Antibody variants against a Streptomyces DUF5133 protein

The target was a DUF5133 domain-containing protein from Streptomyces. Its site was a mostly helical surface, where arginines lay among small and nonpolar side chains.

Target sequence: MLMPDTSVITRLIARYRAQEHYVLAAPHDDSARRRFEDTAYTLCVLMCERTARDALLAAETYVGRRIRSAAPAVGEGAASGGR

Starting antibody Fv: VH: EVQLVESGGGLVQPGGSLRLSCAASGFTFSDNFMNWVRQAPGKGLEWVGEIFNKDFSYTTHYAESVKGRFTISRDDSKNSLYLQMNSLKTEDTAVYYCAREGHEFDDDGFDWDPLGPWGQGTTVTVSS VL: DIVMTQTPLSLSVTPGQPASISCKSSQSLLYGDGKTYLNWVLQKPGQSPQRLIPEASNRASGVPDRFSGSGSGTDFTLKISRVEAEDVGVYYCMQSLKHFTFGQGTKLEIK

This is the structural model for those sequences.
């Protein structure tokens, strides 16, 4: 497996966090939720993890950056296909 | 309502230095990555460099043509982006744009915009 | 570095006629995530650049549907089904996979 490009992973982390924030604030926006789920799935695929939470943590570790760690412990299942 | 305004351009001799500023408003500056892009007279667009936000330790990256001579910095408390240009060459003559890289909400849903919106540009002329 | 090559560099079009601009990258812009990191940007005369089509085919908000993008991998096309006077400007393709690299630009003029 080729190592993912750090630039792509960095931007994907930033996209995931911004989309998560928006979806939590606007739960009725189905298009935004689908885009967020696609981002979460992409992270899972690239990081070889089953859940978005684990994929995000692996991605953050991969890019070697400090992330403020107050993140909730609750994550969705693998891209939560039914959402 | 998003606005980016560059300033600090001017005429400078080869080997000189110049500092550009970009004032941002209408969005949460500290949440976004910022970029400098330049356009030489009659030429196309050339990416100069980027700076990440605090979550990514303000990491910077530069085009090879400017690495070692240019330094990007930002001050989130002033919503400002800076470009320090040292050891200037005639080929650095260009209009310099700042551009936002970040999230935006629109009719197409939420996306991460790779480069936009852009400022109006400030002109740097490096000439003997 | 990923090199972006546009053809033609200049295009003169009669109003109402279609226009097509080609962009080729030196590396595939289709990444392992299934997404294509190719973007089209327009710079109208006297204005700053503006986004036109992110991710190869997704029109930005406010962009008329006469603009369409297509292609994959290394070969991409921007089409304008019917050129209007307001479409004049310089069109750039830009890769966003490894930082950013622009094509040389294609100047669209009305004849």
């Amino acid at each position: 497996m080729l190592m993912p490009d750090t630039s792509v992973i960095t931007r994907l982390i930033a996209r995931y966090r911004a989309q998560e924030h928006y979806v939590l604030a606007a739960p009725h926006d189905d298009s935004a939720r689908r885009r967020f789920e696609d981002t979460a799935y992409t992270l899972c695929v690239l990081m070889c993890e089953r859940t978005a939470r684990d994929a995000l943590l692996a991605a953050e570790t991969y890019v070697g950056r400090r992330i403020r760690s107050a993140a909730p412990a609750v994550g969705e299942g693998a891209a939560s296909g039914g959402r | 309502e998003v606005q980016l305004v560059e300033s600090g351009g001017g005429l400078v001799q080869p080997g000189g230095s110049l500092r550009l500023s970009c004032a941002a408003s209408g969005f949460t500056f500290s949440d976004n990555f910022m970029n400098w892009v330049r356009q030489a007279p009659g030429k196309g667009l050339e990416w100069v460099g980027e700076i990440f936000n605090k979550d990514f330790s303000y990491t910077t990256h530069y085009a090879e043509s400017v690495k070692g001579r240019f330094t990007i910095s930002r001050d989130d408390s002033k919503n400002s982006l800076y470009l320090q240009m040292n050891s200037l060459k005639t080929e650095d003559t260009a209009v310099y744009y700042c551009a936002r890289e970040g999230h935006e909400f629109d009719d197409d849903g939420f996306d991460w915009d790779p480069l936009g919106p852009w400022g109006q540009g400030t002109t740097v002329t490096v000439s003997s | 570095d990923i090199v972006m090559t546009q053809t033609p560099l200049s295009l003169s079009v009669t109003p109402g006629q279609p226009a097509s601009i080609s962009c080729k990258s030196s590396q595939s812009l289709l990444y392992g995530d299934g997404k294509t990191y190719l973007n089209w940007v327009l710079q109208k005369p006297g204005q700053s650049p503006q986004r036109l089509i992110p991710e190869a085919s997704n029109r930005a908000s406010g962009v008329p549907d006469r603009f369409s993008g297509s292609g994959s991998g290394t070969d991409f096309t921007l089409k304008i089904s019917r050129v209007e006077a307001e479409d004049v400007g310089v069109y750039y393709c830009m890769q966003s996979l490894k930082h950013f690299t622009f094509g040389q630009g294609t100047k669209l003029e009305i004849k």

All structures and binding effects described here were computed, and none was measured. H: and L: mark the antibody's heavy and light chains, each numbered sequentially, and residues without a prefix belong to the target. Each candidate was made from, and compared with, the best design so far, called the incumbent.

1. L:p.Tyr31Asn replaced a CDR-L1 tyrosine that lay against Asp5, Val8 and Leu46 and hydrogen-bonded to the Asp5 backbone. Predicted affinity decreased sharply. The complex could not be modelled reliably, but a short, polar asparagine probably covered the nonpolar Val8 and Leu46 poorly.

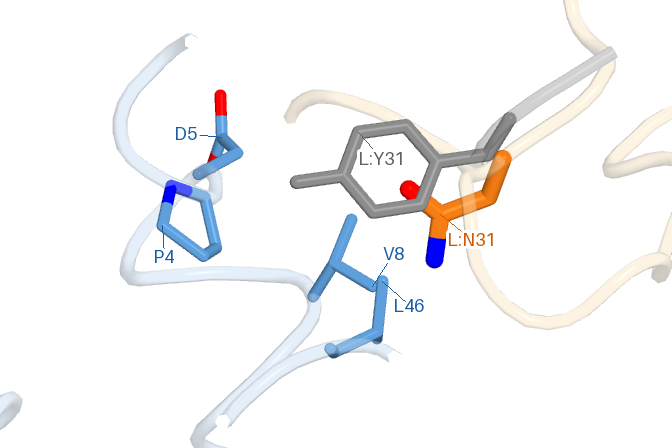
L:p.Tyr31Asn is overlaid on the incumbent's pose, with the old side chain gray, the new one orange, and target residues Pro4, Asp5, Val8 and Leu46 blue. The close-ups each come from a single predicted structure, whose polar contacts are dashed; the text counts only contacts that most of the models share.

2. H:p.Phe33Asp removed a CDR-H1 ring resting on Thr10, Arg11 and Ala14, while L:p.Asp33Asn neutralized a CDR-L1 residue touching Thr42 and Leu46. The candidate was predicted to bind far worse. No dependable pose emerged. Losing the ring was a plausible cause, although the two swaps were not separated here.

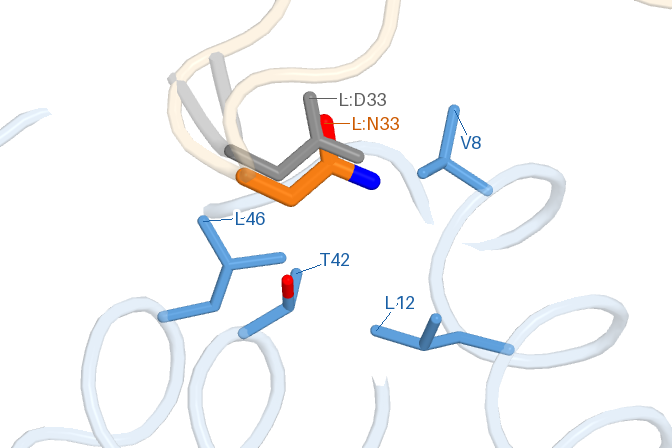
L:p.Asp33Asn is overlaid on the incumbent's pose near Val8, Leu12, Thr42 and Leu46.

3. H:p.Phe56Trp enlarged the CDR-H2 ring that contacted Thr10, Ile13 and Ala14. This was expected to hurt badly. The binding geometry became uncertain, perhaps because the larger indole did not fit where phenylalanine had sat.

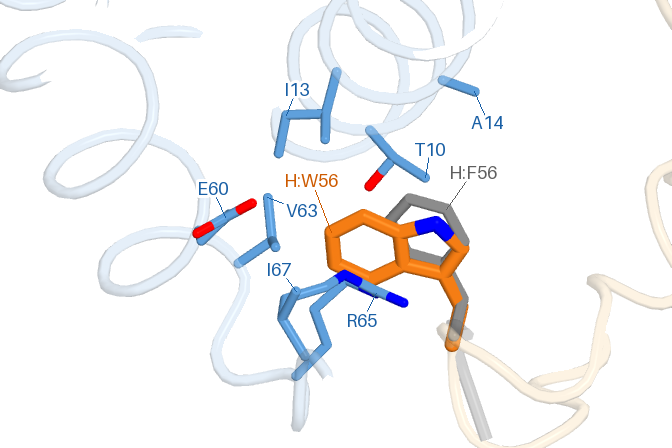
H:p.Phe56Trp is overlaid on the incumbent's pose near Thr10, Ile13, Ala14, Val63 and Ile67.

4. L:p.Ser96Asp added a charge at a CDR-L3 position with no consistent target contact. The swap was predicted to be neutral and was not kept. Aspartate found no partner either, which likely explained the indifference, though contacts from H:Phe56 to Ala14 and from L:Tyr31 to Asp5 were lost.

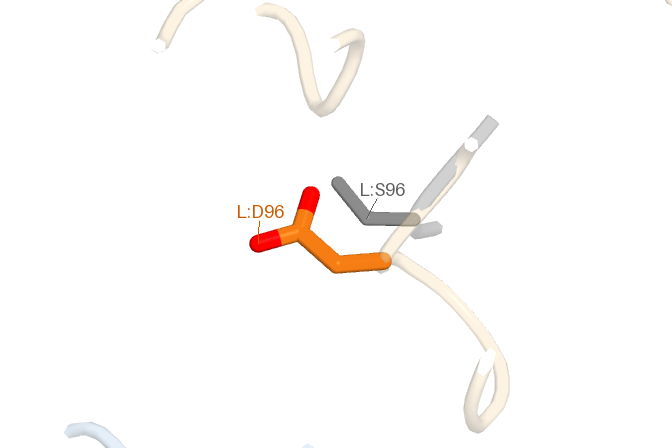
L:p.Ser96Asp is shown with no target residue close enough to draw.

5. H:p.Asp108Gly changed a CDR-H3 residue whose backbone hydrogen-bonded to Arg35, and L:p.Gly32Tyr replaced a CDR-L1 glycine that grazed Val45 and Leu46. Together they were predicted to be deleterious. The new contacts could not be assigned with confidence. Adding or removing glycine alters backbone freedom, so either loop may have changed shape.

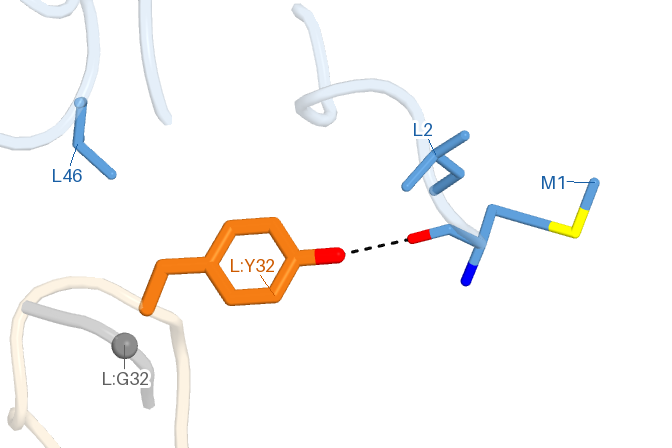
L:p.Gly32Tyr is shown with Met1, Leu2 and Leu46.

6. H:p.Trp112Asp removed a CDR-H3 ring lying on Ala14 and Arg15, and L:p.Lys35Gln removed a CDR-L1 positive charge near Arg15. Predicted affinity was essentially unchanged, and the incumbent stayed. In a shifted pose, H:Asp112 only brushed Arg15 and L:Gln35 had no lasting contact. H:His103 moved from Ala18 onto Ala14 and Arg15, while H:Phe56 left Ala14. The histidine's move, or reduced charge repulsion, may have offset the missing ring.

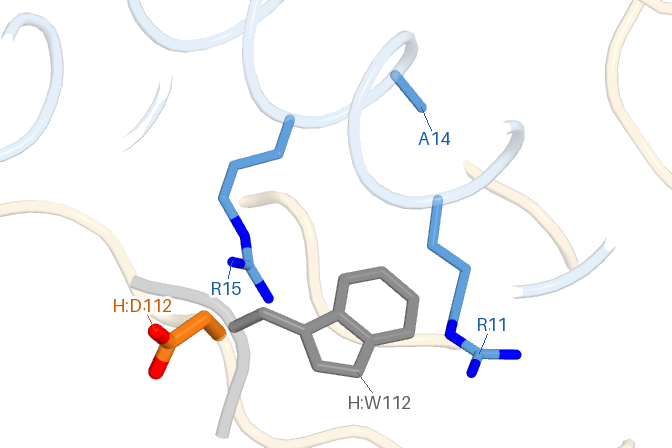
H:p.Trp112Asp is shown with Arg11, Ala14 and Arg15.

7. H:p.Gly109Leu enlarged a CDR-H3 residue in slight contact with Ser31 and Arg35, while L:p.Leu97Ala trimmed a CDR-L3 residue skimming Asp5, Ser7 and Val8. This candidate was predicted to bind worse. Its placement was unreliable, leaving both a strained heavy-chain loop and lost nonpolar contact as possible causes.

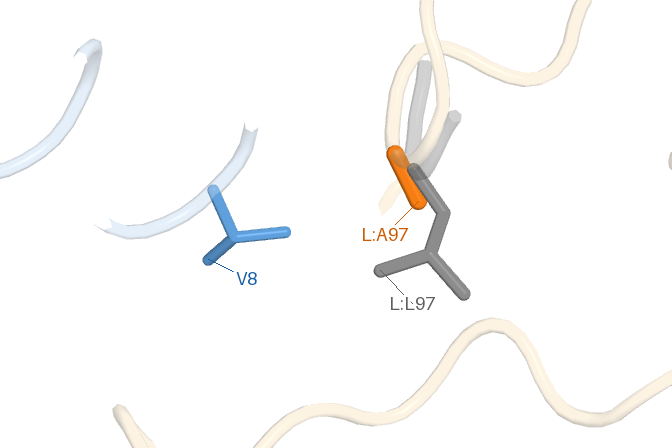
L:p.Leu97Ala is overlaid on the incumbent's pose beside Val8.

8. H:p.Asp113Ile replaced a CDR-H3 aspartate that did not regularly touch the target. It was expected neither to help nor to hurt, and was set aside. The pose moved and L:Asp33 lost contact with Leu46, but isoleucine also stayed clear of the target, suggesting that this side chain mattered little.

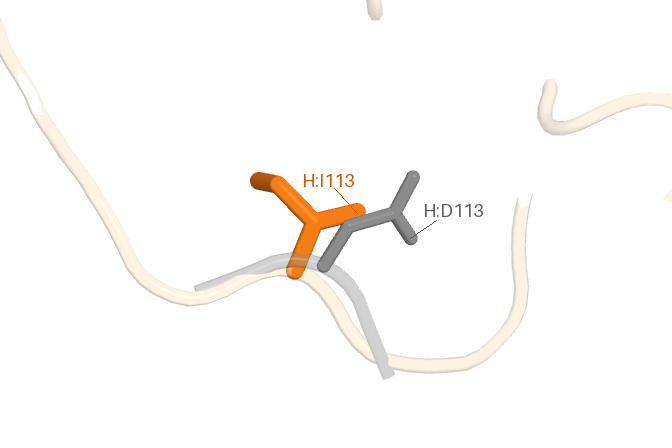
H:p.Asp113Ile is shown in the candidate's pose, with no target residue close enough to draw.

9. L:p.Lys98Pro replaced a CDR-L3 lysine that only just reached Asp5. Predicted affinity increased, and this candidate became the incumbent. The pose shifted, with proline lightly touching Asp5, Ser7, Val8 and Arg11, while L:Tyr31 no longer rested on Asp5. Such light contacts explained little, but proline may have stiffened the loop in a suitable shape or relieved repulsion near Arg11.

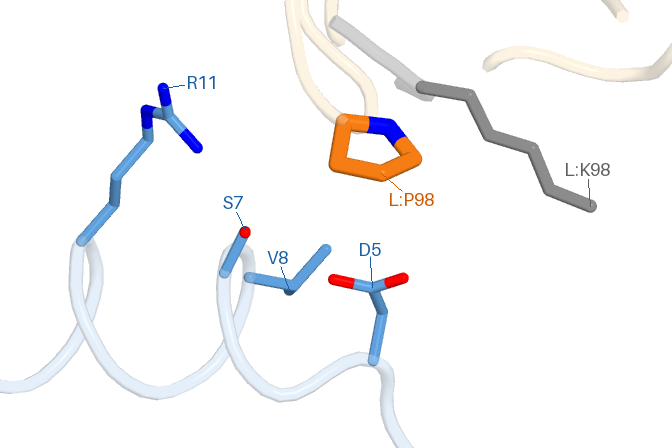
L:p.Lys98Pro is shown with Asp5, Ser7, Val8 and Arg11.

10. H:p.Phe33Gln changed only the CDR-H1 ring, which now sat against Thr10. The swap was predicted to be strongly deleterious. No trustworthy pose remained, suggesting that a flexible amide could not replace a flat, nonpolar face against the helix.

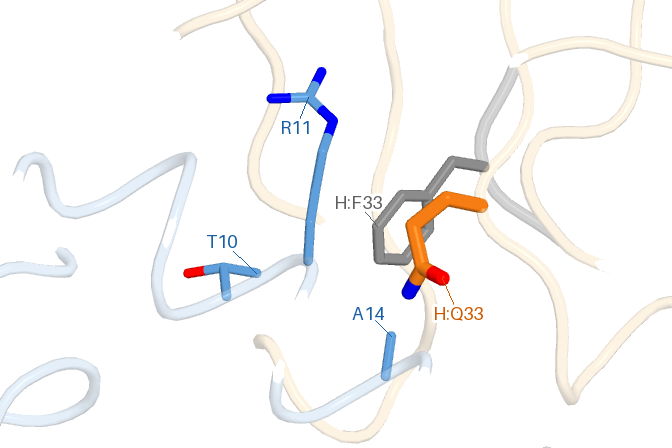
H:p.Phe33Gln is shown with Thr10, Arg11 and Ala14.

11. H:p.Phe33Asp took the same ring off Thr10, and L:p.Glu55Ile removed a CDR-L2 salt bridge to Arg15. Predicted affinity decreased steeply. The complex was too uncertain to interpret. Judging from candidate 10, losing the ring could have sufficed, so the salt bridge's value remained unknown.

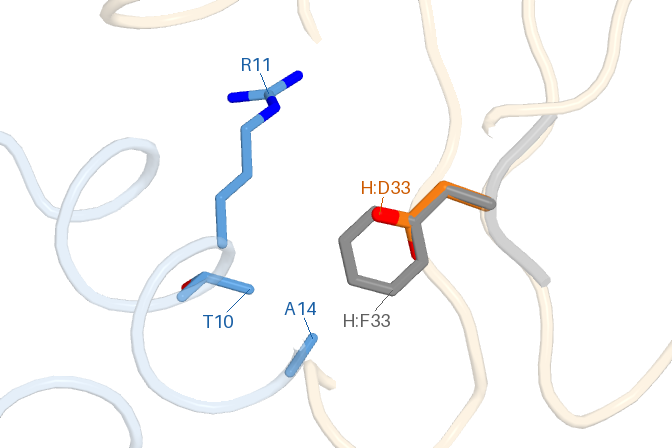
H:p.Phe33Asp is overlaid on the incumbent's pose near Thr10, Arg11 and Ala14.

12. L:p.Tyr31Leu replaced the tyrosine covering Val8 and Leu46. It was predicted to be beneficial and was carried forward. Leucine settled against Pro4 and Leu46. Elsewhere, H:Phe33 regained Ala14, the H:Phe110 backbone hydrogen-bonded to Arg35, and L:Asp33 hydrogen-bonded to Thr42. Taken with the asparagine result, this suggested that the position needed nonpolar bulk rather than a ring or hydroxyl.

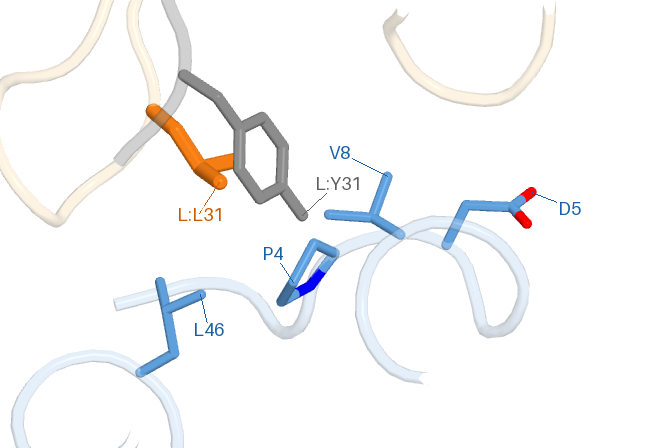
L:p.Tyr31Leu is shown with Pro4, Asp5, Val8 and Leu46.

13. H:p.Glu50Asp shortened the CDR-H2 acid that formed a salt bridge with Arg11, and L:p.Tyr37Arg replaced a CDR-L1 ring grazing Leu12 and Thr42. The pair was expected to hurt greatly. H:Asp50 lost the bridge, while L:Arg37 paired with Glu20 in a displaced pose. Contacts from H:Phe56 to Val63, L:Leu97 to Val8 and L:Pro98 to Arg11 also vanished. The shorter acid may have fallen short of Arg11, or the new arginine may have drawn the antibody out of position.

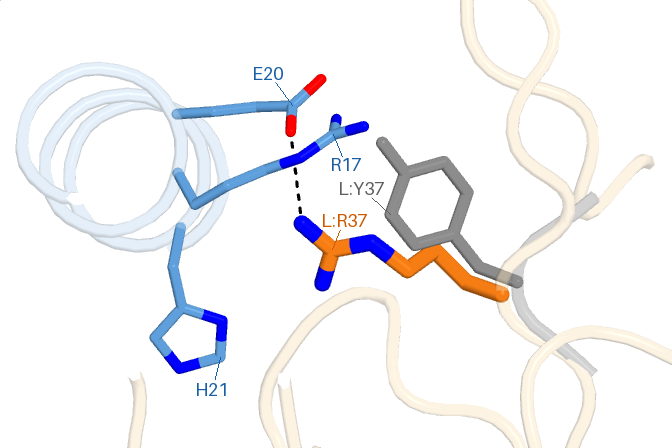
L:p.Tyr37Arg is shown in the candidate's pose with Arg17, Glu20 and His21.

14. H:p.Ser57Leu enlarged a CDR-H2 serine at the edge of Ile67. L:p.Pro98Arg replaced the proline, which by now rested on Asp5 and hydrogen-bonded to Arg11 through its backbone. The candidate was predicted to bind worse. Leucine met Ile67 more fully, but arginine only skimmed Asp5 and Val8, and contacts from H:Phe110 to Arg35 and L:Leu97 to Val8 disappeared. A cost for losing proline fitted candidate 9, though either swap could have contributed.

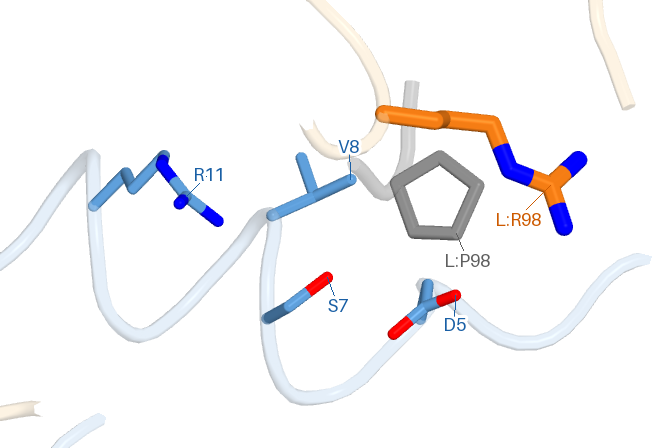
L:p.Pro98Arg is shown with Asp5, Ser7, Val8 and Arg11.

15. H:p.Phe33Glu put an acid in place of the ring spanning Thr10, Arg11 and Ala14. A large decrease in predicted affinity followed. No convincing pose was found. Despite the nearby arginine, this position apparently needed nonpolar packing more than an opposite charge.

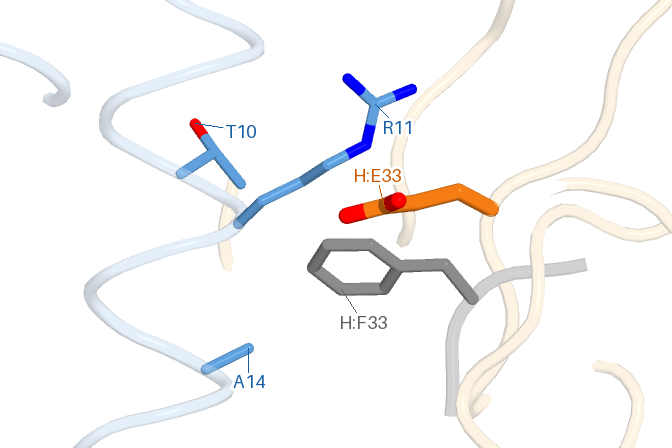
H:p.Phe33Glu is shown with Thr10, Arg11 and Ala14.

16. H:p.Ser57Tyr changed only the serine that lightly touched Ile67. It was predicted to be deleterious. Tyrosine lay against Ile67 and no other contact was lost, so the contacts did not explain the result. The loop may simply have preferred a small residue.

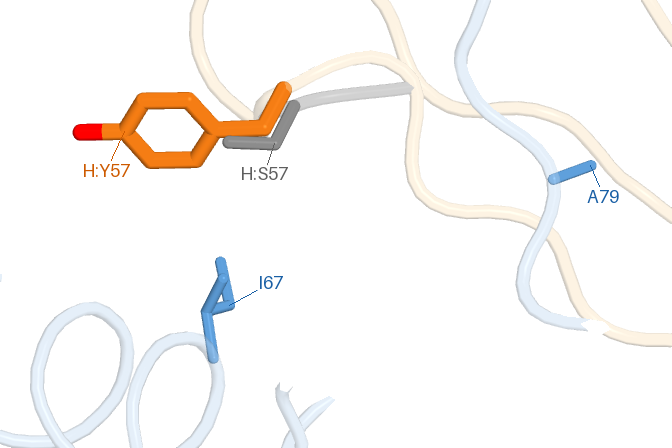
H:p.Ser57Tyr is shown with Ile67 and Ala79.

17. H:p.Phe56Leu replaced the ring now nestled among Thr10, Ile13, Ala14, Val63 and Ile67. This candidate was predicted to bind much worse. It could not be placed with confidence. Since tryptophan had also fared badly, the pocket probably required phenylalanine's size and shape as well as its nonpolar character.

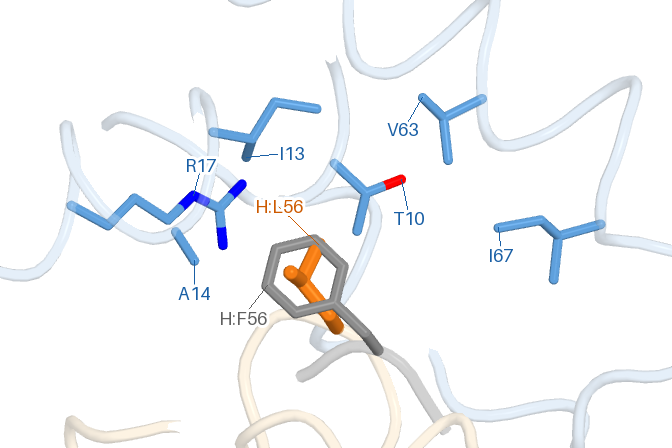
H:p.Phe56Leu is shown with Thr10, Ile13, Ala14, Arg17, Val63 and Ile67.

18. L:p.Asp33His replaced an aspartate touching Thr42 and Val45, and L:p.Lys35Asn replaced the lysine near Arg15. Both old residues hydrogen-bonded to Thr42. The pair was expected to help and was kept. L:His33 hydrogen-bonded to Asp38 and lay against Asp38 and Tyr41, L:Asn35 retained the bond to Thr42, and L:Leu31 gained contact with Thr42. New packing and reduced repulsion from Arg15 were both plausible reasons, but neither swap was tried alone.

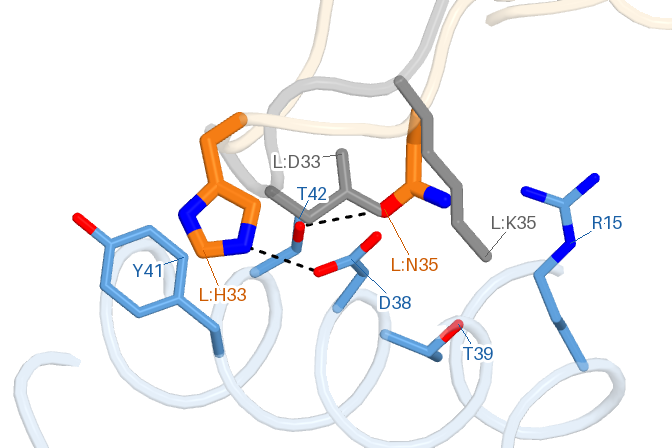
L:p.Asp33His and L:p.Lys35Asn are shown in the candidate's pose with Arg15, Asp38, Thr39, Tyr41 and Thr42.

Candidate 18 was the best design overall, carrying L:p.Tyr31Leu, L:p.Asp33His, L:p.Lys35Asn and L:p.Lys98Pro. It was predicted to bind far better than the start, with a confidently modelled interface.

Final antibody Fv: VH: EVQLVESGGGLVQPGGSLRLSCAASGFTFSDNFMNWVRQAPGKGLEWVGEIFNKDFSYTTHYAESVKGRFTISRDDSKNSLYLQMNSLKTEDTAVYYCAREGHEFDDDGFDWDPLGPWGQGTTVTVSS VL: DIVMTQTPLSLSVTPGQPASISCKSSQSLLLGHGNTYLNWVLQKPGQSPQRLIPEASNRASGVPDRFSGSGSGTDFTLKISRVEAEDVGVYYCMQSLPHFTFGQGTKLEIK

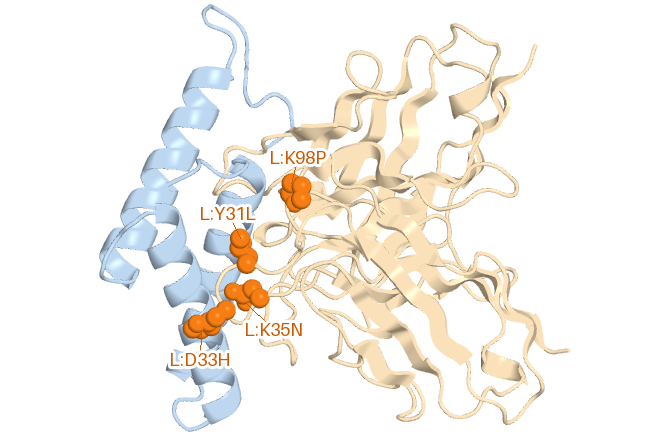
The final complex is shown with the target pale blue, the antibody pale orange, and side chains that differ from the start as orange spheres.

The predictions favored phenylalanine at two heavy-chain positions: H:Phe33 over Thr10 and Ala14, and H:Phe56 against Thr10, Ile13 and Val63. Around these rings, the final model paired acids with the target's arginines: H:Glu50 and H:Glu101 with Arg11, H:Asp111 and L:Glu55 with Arg15, and H:Asp55 with Arg17. CDR-H3 aromatics covered the helix from Ala14 to Tyr22. None of those acids or CDR-H3 rings was tested alone, and H:Trp112 was replaceable in one paired swap.

On the light chain, the predictions favored nonpolar L:Leu31 against Leu46, rigid L:Pro98 beside Asp5 and Arg11, and the polar pair L:His33 and L:Asn35 facing Asp38, Tyr41 and Thr42. They argued against polar or acidic replacements for H:Phe33, a larger or smaller residue at H:Phe56, bulk at H:Ser57, and a small polar residue at L:Leu31. They also leaned against positive side chains near Arg11 and Arg15, and showed no gain from the swaps at positions that did not touch the target.